Student: The target is an isochorismatase-like domain-containing protein from Pseudomonadota.

Target sequence: MNTLSDAAECLLLVVDVQQHIAQSIPNKVIKRVVKNTNLLMRAAGILNIPIILTERNPDTLGGTELSILSLIEPKNIFSKTHFSACKNKAIANAIDTAKRSQIVLTGTEAHVSILQTATDLLLRGYTVFVVEDSICARTLENYQNALSRLSRSGAIMTCAESVIFEWVEDSENSKFRKVQSLLN

Starting nanobody, numbered sequentially along the chain: QVQLVESGGGSVQAGGSLRLSCAASGQTGSIDFAGWFRQAPGKEREGVAALFGSSGRTYYADSVKGRFTVSLDNAKNTVYLQMNSLKPEDTALYYCAARFRSSSDDDYGPVLAYWGQGTQVTVSA

This is the structural model for those sequences.
């Protein structure tokens, strides 16, 4: 199993970063998740890594955080009612059609949609990277429990900066300076 | 060389209205995303309203829903924010952002959004 993310094999899956979910999460925590998700999405755009974004029950939980919407094409935004994104046929088909063996997960909540989506992706044979500083829960206890379960389930626990440097791979990469500028 | 220029800001009493405009110039193509963001002193920038040009789908922050309306005039390449029932909490520097769908291949990923310089809105009690 490759424990490093590869720009040629990754898909970035942004899960349920929605206004009403964000309201129930401590402000400092959700702001960091939004910032790091934005960073990953901008790096993915530079490196031509596909992005899929999900919304759970957006009529009740609100739309995606607006700063993230500027970085996604609307055809890659999907609504679902299940906690696992993989239980939605359109989302599952979009992931399969991308032909990527690695999935990088960000979003909310760590112990709900992230946990169930990661579990289903692992069962389907994907290599799953869970970006610890780009997921969150309303309580620290639920967040910590989710990290433990995800790791024990075979997900690769990582952070946003590690993923970005793995995607670039080589400091002489022609896109390195553009990606590096995002980190400052 | 795409440029976005905001206008229409100013001072108004609570309960009043303002209409912000964001004019896009340069080689643009059609607007794929347009959004308004704001930053109050000592606060982080937050999203206010957004619109996808292809679907017409709109998004609003809860704090402005029902009071603000985002719209697009494709003929003028201009994005608007109609702000009604203004509150002192709406006082901020308002930025426009837009992303354009070009004829370029998506192999390089989507074009990142362009940003304007901002226009000040001040709402007095």
């Amino acid at each position: 199993m490759n424990t490093l993310s590869d720009a040629a094999e990754c898909l970035l899956l942004v899960v349920d970063v929605q206004q009403h979910i964000a309201q129930s999460i401590p402000n400092k925590v959700i702001k960091r998740v939004v910032k790091n998700t934005n960073l990953l999405m901008r790096a993915a755009g530079i490196l031509n890594i596909p992005i899929i974004l999900t919304e759970r029950n957006p009529d009740t939980l609100g739309g995606t955080e607006l700063s993230i919407l500027s970085l996604i094409e609307p055809k890659n935004i999907f609504s679902k009612t299940h906690f696992s994104a993989c239980k939605n046929k359109a989302i599952a088909n979009a992931i399969d059609t991308a032909k990527r063996s690695q999935i990088v997960l960000t979003g909310t909540e760590a112990h709900v949609s992230i946990l169930q989506t990661a579990t289903d992706l692992l069962l389907r044979g994907y290599t799953v990277f869970v970006v610890e500083d780009s997921i969150c829960a309303r309580t620290l206890e639920n967040y910590q429990n989710a990290l433990s379960r995800l790791s024990r389930s075979g997900a690769i626990m990582t952070c946003a900066e590690s993923v970005i440097f793995e995607w670039v791979e080589d400091s002489e990469n022609s896109k390195f300076r553009k990606v590096q500028s995002l980190l400052n | 060389q795409v440029q976005l220029v905001e206008s229409g800001g100013g001072s108004v009493q609570a309960g009043g209205s303002l209409r912000l405009s964001c004019a896009a110039s340069g080689q643009t193509g059609s607007i794929d995303f347009a959004g308004w963001f704001r930053q109050a002193p000592g606060k982080e920038r937050e999203g206010v309203a957004a619109l996808f040009g292809s679907s017409g789908r709109t998004y609003y922050a809860d704090s402005v829903k029902g009071r603000f309306t985002v719209s697009l005039d494709n003929a003028k390449n201009t994005v608007y924010l109609q702000m009604n029932s203004l509150k002192p909490e709406d006082t901020a520097l308002y930025y426009c952002a837009a992303r354009f769908r070009s004829s370029s291949d998506d192999d390089y990923g989507p074009v990142l959004a362009y940003w304007g310089q901002g226009t000040q809105v001040t709402v007095s009690a």

Tutor: Nothing here is measured in a lab: the structures are computed, and each effect is judged from a prediction of the interface.

Student: The first step replaces D with Y at position 32 in CDR1, and R with N at position 101 in CDR3. What happens?

Tutor: Predicted binding is much weaker. D32 only grazes target E73 and P74, whereas Y32 packs on E73 and hydrogen-bonds to the backbone of I72 and E73. But N101 gives up a faint contact with E73, and binder R99 and D62 lose hydrogen bonds to the target's I72 backbone and Q23, respectively. The starting design remains the template that we build on.

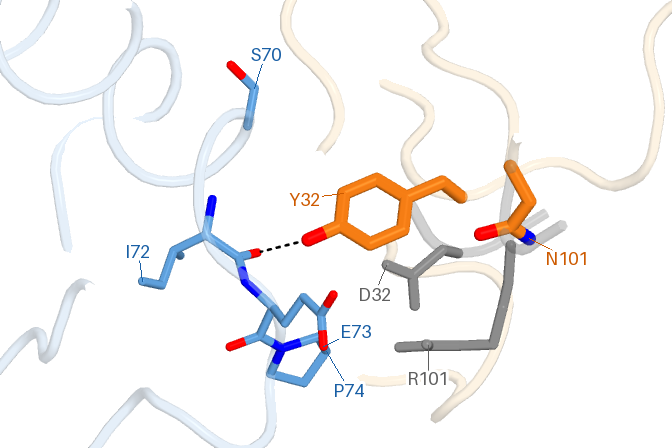
D to Y at position 32 and R to N at position 101 near target I72, E73 and P74, with old side chains gray, new ones orange and target residues blue. The close-ups each come from a single predicted structure, whose polar contacts are dashed; the text counts only contacts that most of the models share.

Student: What about Y to T at position 108 and L to E at position 112, both in CDR3?

Tutor: The pair scores above the template and takes its place. Y108 merely brushes target G45, I46 and N48, while the smaller T108 settles against N48. L112 lightly touches target R42 and L71, and E112 has no lasting contact. Threonine may fit better, but the replacements aren't tested separately.

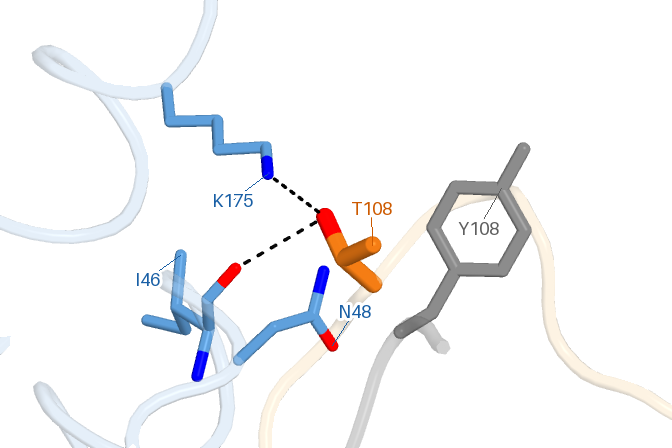
Y to T at position 108, near target I46 and N48.

Student: Next, F to L at position 33 in CDR1 and R to K at position 99 in CDR3?

Tutor: They are predicted to diminish binding sharply, and no reliable pose emerges. In the template, F33 rests on target L69 and S70, and R99 hydrogen-bonds to the backbone of S70 and I72. Leucine lacks the flat ring and lysine the forked hydrogen-bonding tip, so either could matter.

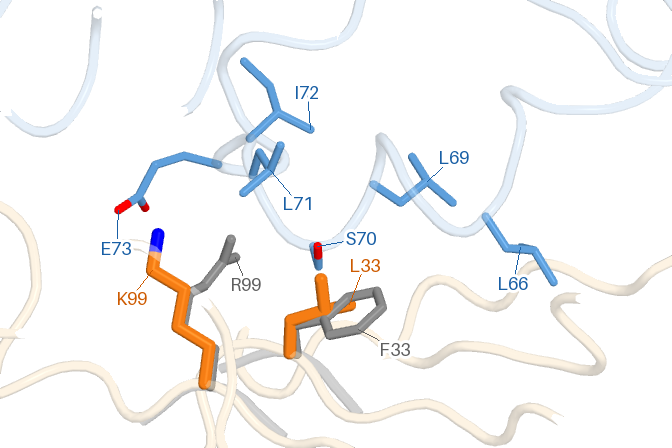
R to K at position 99 and F to L at position 33, near target L69, S70 and I72.

Student: And in CDR2, F to N at position 52 and R to S at position 57, with T to L at position 108?

Tutor: That scores far below the template. F52 covers the target's nonpolar L69, P74 and I77, but polar N52 keeps only P74. Short, uncharged S57 loses R57's salt bridge to target E55, and L108 just skims G45 and N48. Binder Y59 also lets go of target E55 and L66, and binder E44 loses its salt bridge to K31.

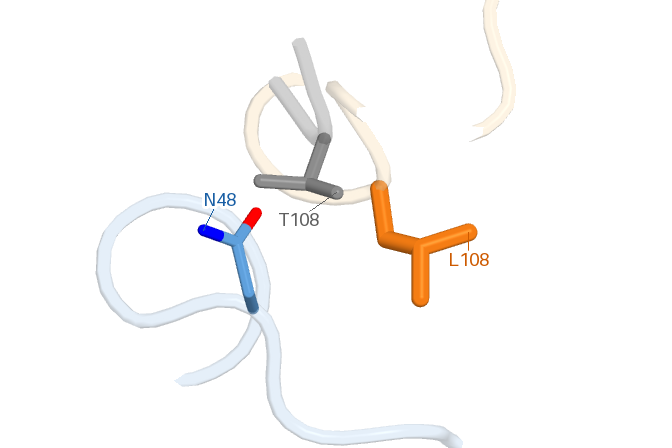
T to L at position 108 beside target N48, with the old binder laid onto the new pose.

Student: How do F to M at position 33 and G to Y at position 109 in CDR3 fare?

Tutor: They underperform badly in silico, with no dependable pose. Flexible methionine may not reproduce F33's packing, or tyrosine may be too bulky where G109 grazes target G45.

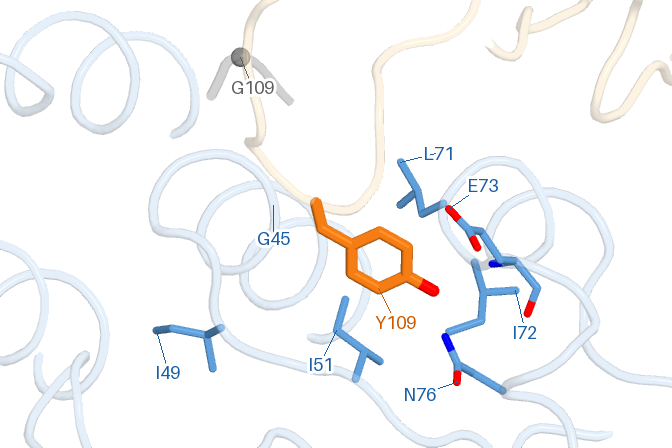
G to Y at position 109 near target G45 and L71, laid onto the template's pose.

Student: Consider S to A at position 55 in CDR2, R to W at position 57 and G to S at position 109.

Tutor: The set is predicted to be strongly deleterious. The nanobody shifts to another pose, where W57 lies on target H20 and hydrogen-bonds to the D59 backbone instead of pairing with E55. A55 trades a light touch on target P74 for D59, and S109 trades G45 for A90. The lost charge pair may have helped fix the orientation.

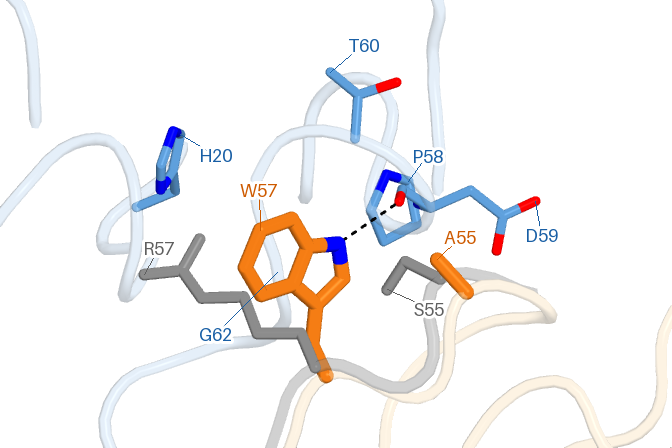
R to W at position 57 and S to A at position 55 near target H20 and D59, with the old binder laid onto the new pose.

Student: What of F to L at position 33 with Y to L at position 59 in CDR2?

Tutor: Predicted binding is far weaker, and the pose is uncertain. The template's Y59 hydrogen-bonds to target E55 and lies across G63, T64, L66 and L69. Both rings that meet L69 from these positions are gone, which plausibly loosens the central packing.

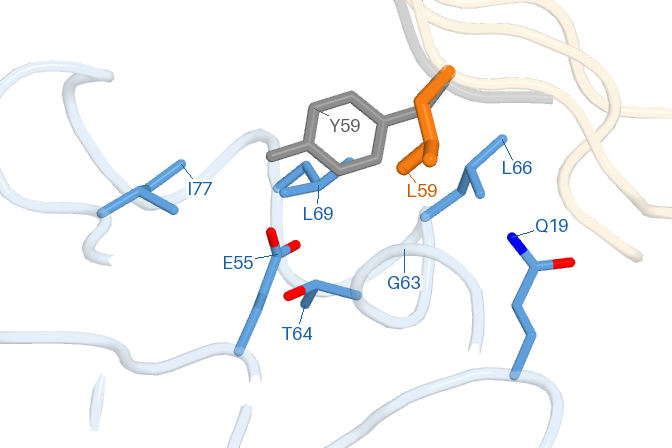
Y to L at position 59 near target E55, L66 and L69, laid onto the template's pose.

Student: Now S to F at position 55, R to G at position 99 and G to S at position 109?

Tutor: These score well below the template, without a credible pose. S55 and G109 hardly touch the target, so my main suspect is glycine, which has no side chain to make R99's hydrogen bonds.

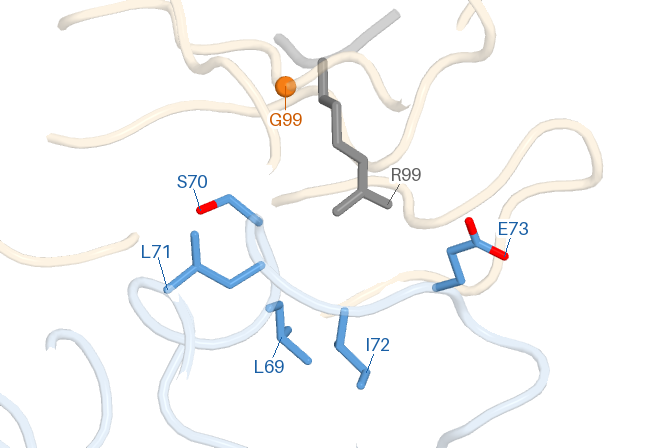
R to G at position 99 near target S70 and I72, laid onto the template's pose.

Student: Suppose we make A to S at position 50 in CDR2, with T to I at position 108 and P to F at position 110 in CDR3.

Tutor: That is predicted to diminish binding greatly. Yet CDR3 gains contacts: where P110 brushes target G45, F110 packs on M41, R42, G45, I51 and L71. I108 adds G45 and a backbone hydrogen bond to target I51, and binder G109 and V111 engage E73. However, polar S50 loosens A50's packing on target L66, and binder Y59 loses its bond to E55. The added contacts evidently don't compensate.

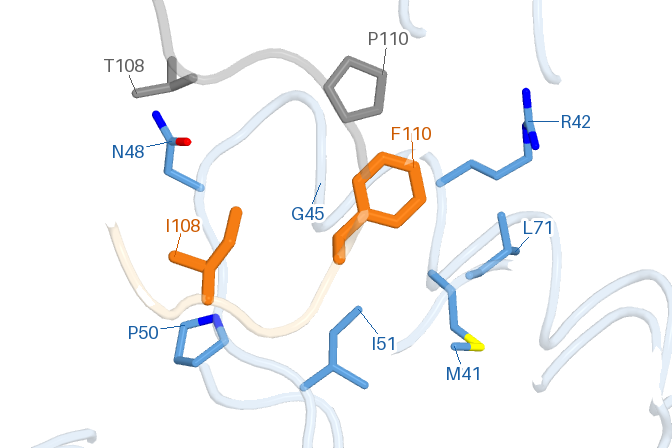
T to I at position 108 and P to F at position 110 near target R42, G45 and I51, with the old binder laid onto the new pose.

Student: And F to W at position 52 with P to T at position 110?

Tutor: The variant heavily underperforms the template in silico and finds no trustworthy pose. Tryptophan may be too large for F52's place against target L69, P74 and I77, though losing proline could also reshape CDR3.

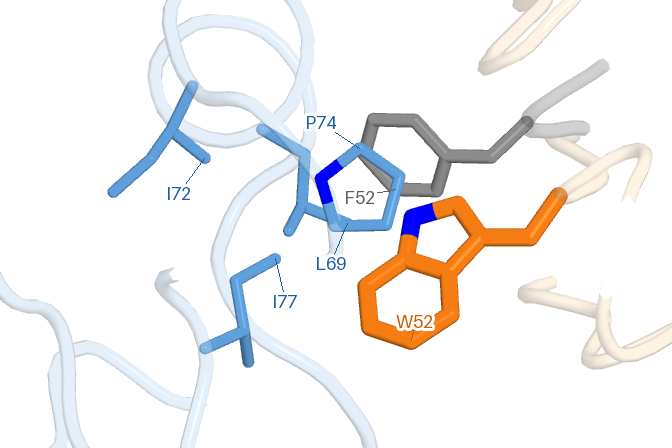
F to W at position 52, near target L69, P74 and I77.

Student: Then D to Y at position 32, F to L at position 52 and T to Y at position 108?

Tutor: Predicted binding is much weaker. Y32 packs on target E73 and P74, L52 keeps L69 and P74 but not I77, and Y108 touches N48 and P50. Binder R99 loses its bonds to the target's S70 and I72 backbone. Both steps with Y32 disturb R99, so the ring may intrude on it.

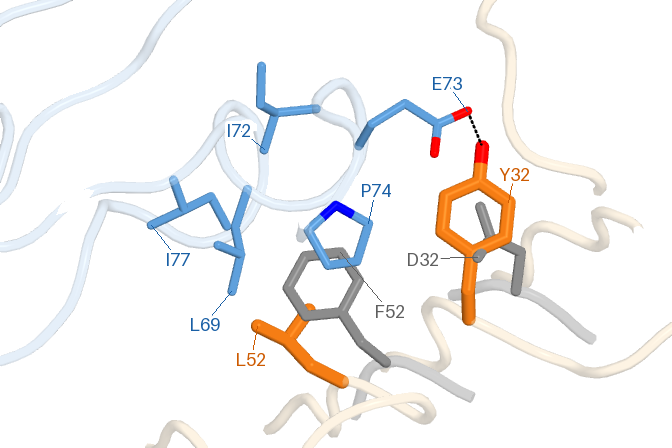
F to L at position 52 and D to Y at position 32, near target L69, E73 and P74.

Student: How about F to Y at position 33, Y to I at position 59 and P to L at position 110?

Tutor: They are predicted to be highly deleterious, leaving no settled pose. Tyrosine keeps a ring at 33 but adds a hydroxyl near target L69 and S70, while isoleucine removes Y59's ring and hydroxyl. I can't separate those effects from the loss of proline.

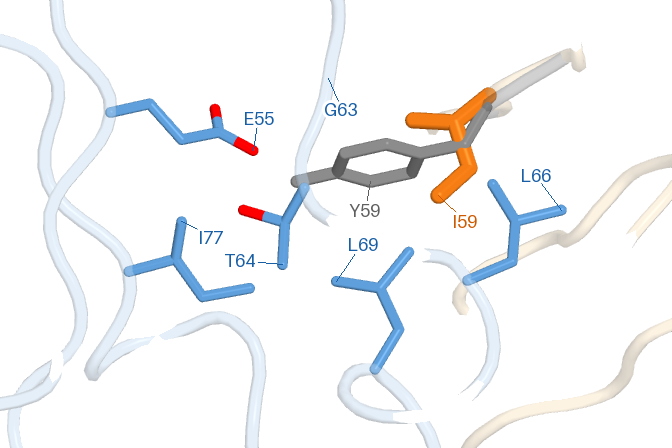
Y to I at position 59 near target E55, L66 and L69, laid onto the template's pose.

Student: What does F to L at position 33 do alongside S to R at position 54 in CDR2?

Tutor: It scores far below the template, with no convincing pose. S54 only grazes target P74. Every variant lacking F33 loses its pose, which points to that ring's fit on target L69 and S70, although it is never replaced alone.

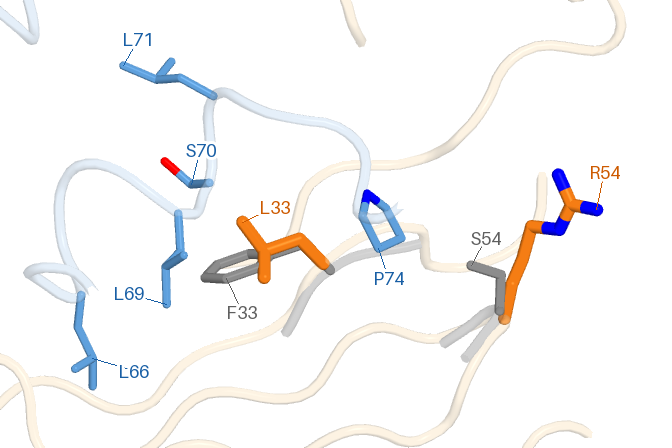
F to L at position 33 and S to R at position 54 near target L69, S70 and P74, laid onto the template's pose.

Student: Take A to V at position 50, Y to I at position 59 and G to H at position 109.

Tutor: Predicted binding is weaker, though less drastically. V50 still packs on target L66, and H109 loses glycine's faint touch on G45. I59 holds target L66 and L69 but misses E55, G63 and T64, so it seems only a partial substitute for tyrosine.

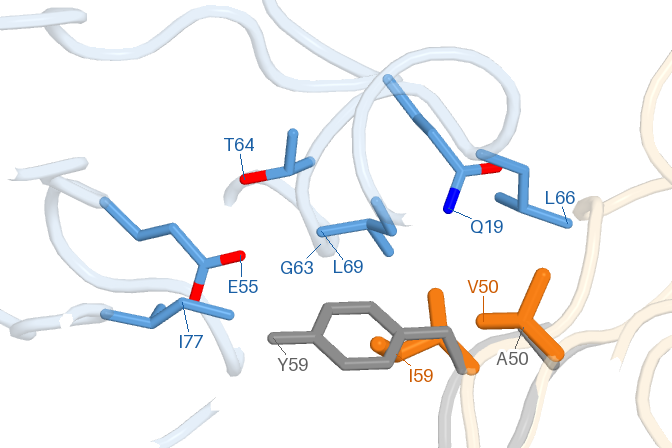
Y to I at position 59 and A to V at position 50, near target E55, L66 and L69.

Student: Within CDR3, what about R to Y at position 99, D to Y at position 107 and T to Q at position 108?

Tutor: The trio underperforms the template in silico. Y99 keeps the hydrogen bond to the target's I72 backbone but not to S70. Q108 leaves target N48, which Y107 only brushes, where D107 had no steady contact.

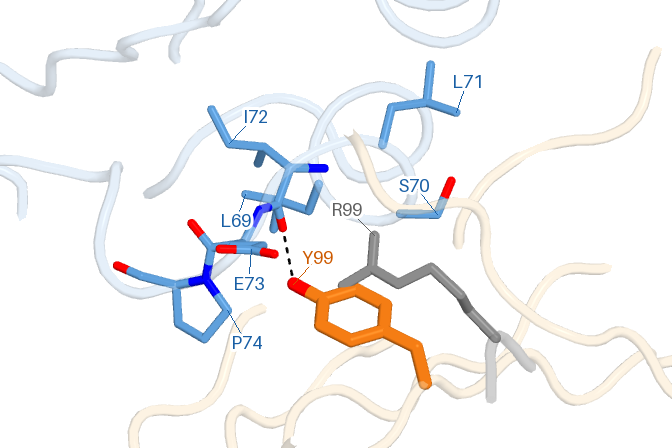
R to Y at position 99, near target S70 and I72.

Student: And G to P at position 109 with A to P at position 113, also in CDR3?

Tutor: They are predicted to boost binding, and become part of the template. P109 loses glycine's slight contact with target G45, but P113 packs on S70, which alanine barely reaches. Binder E112 now meets target R42, although Y59 loses its bond to E55. Prolines restrict the backbone and may hold the loop in a useful shape.

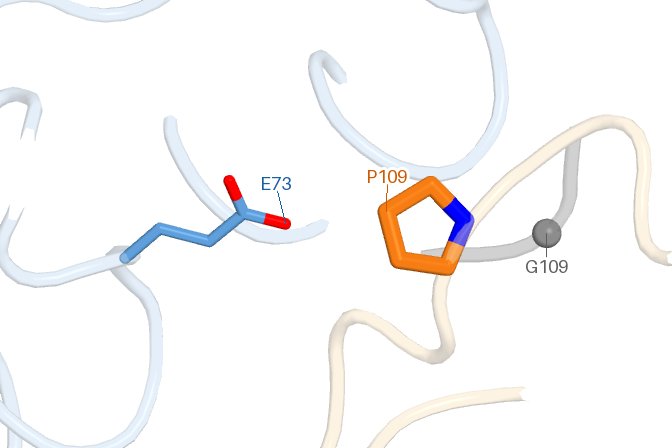
G to P at position 109 near target E73, with the old binder laid onto the new pose.

Student: What about F to L at position 52, P to A at position 110 and V to R at position 111 in CDR3?

Tutor: This outperforms the template in silico, so all three carry forward. V111 only skims target S70 and L71, whereas R111 forms a salt bridge with E73. L52 retains just L69 on the target, A110 newly grazes G45, and binder D62 loses a backbone bond to Q19. The charge pair is the likeliest gain. Since L52 appears in both a weaker and a stronger prediction, it may simply be tolerated.

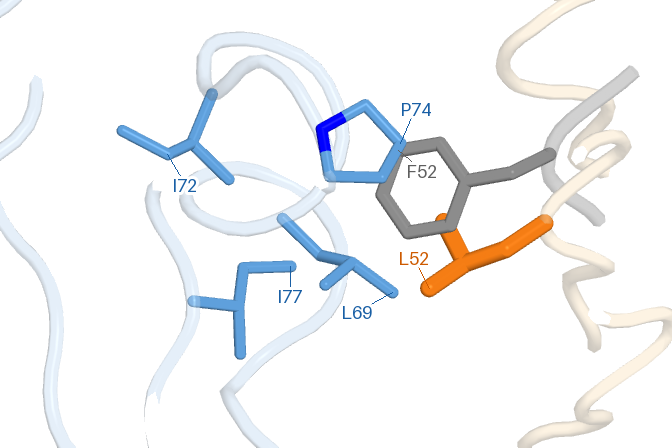
F to L at position 52, near target L69, P74 and I77.

Student: And D to N at position 32 with R to K at position 57?

Tutor: The pair is predicted to be neutral, so the template stays. N32 keeps the packing on target P74 and adds a hydrogen bond to E73, while K57 barely reaches E55. Binder R99 gains a salt bridge to target E73, and D62 regains Q19. Gains and losses may cancel.

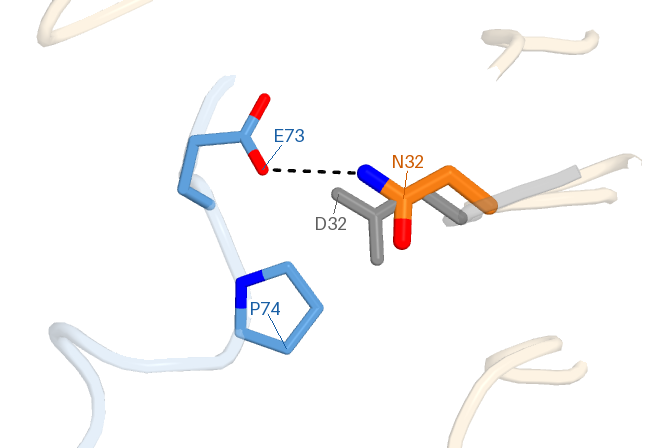
D to N at position 32, near target E73 and P74.

Student: Which design is best overall?

Tutor: The one carrying L52, T108, P109, A110, R111, E112 and P113. Its predicted binding is far stronger than the start's, with a confidently modelled interface.

Final sequence: QVQLVESGGGSVQAGGSLRLSCAASGQTGSIDFAGWFRQAPGKEREGVAALLGSSGRTYYADSVKGRFTVSLDNAKNTVYLQMNSLKPEDTALYYCAARFRSSSDDDTPAREPYWGQGTQVTVSA

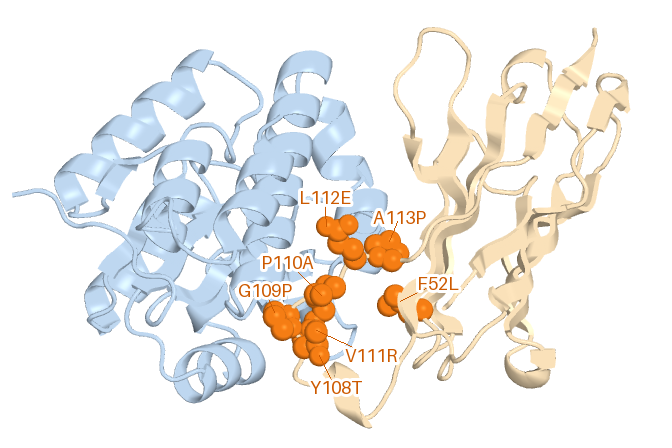
The final complex, with the target pale blue, the binder pale orange and side chains that differ from the start as orange spheres.

Student: So what does this target want from a binder?

Tutor: The predictions favor nonpolar packing on the target's L66 to S70 stretch, supplied by binder F33, F37 and Y59, a small A50, and leucine or phenylalanine at 52. Around it they favor complementary charges: binder R57 with target E55, R111 with E73, and E112 with R42. Binder R99 hydrogen-bonds to the target's S70 and I72 backbone, and framework Y60 and D62 bond to target Q19, H20 and Q23. Prolines at binder 109 and 113 also suit it.

Although the replacements always come in groups, the predictions argue against replacing binder F33, Y59 or R99, removing the charge at 57, putting tyrosine at 32, or adding CDR3 bulk at the expense of the central contacts.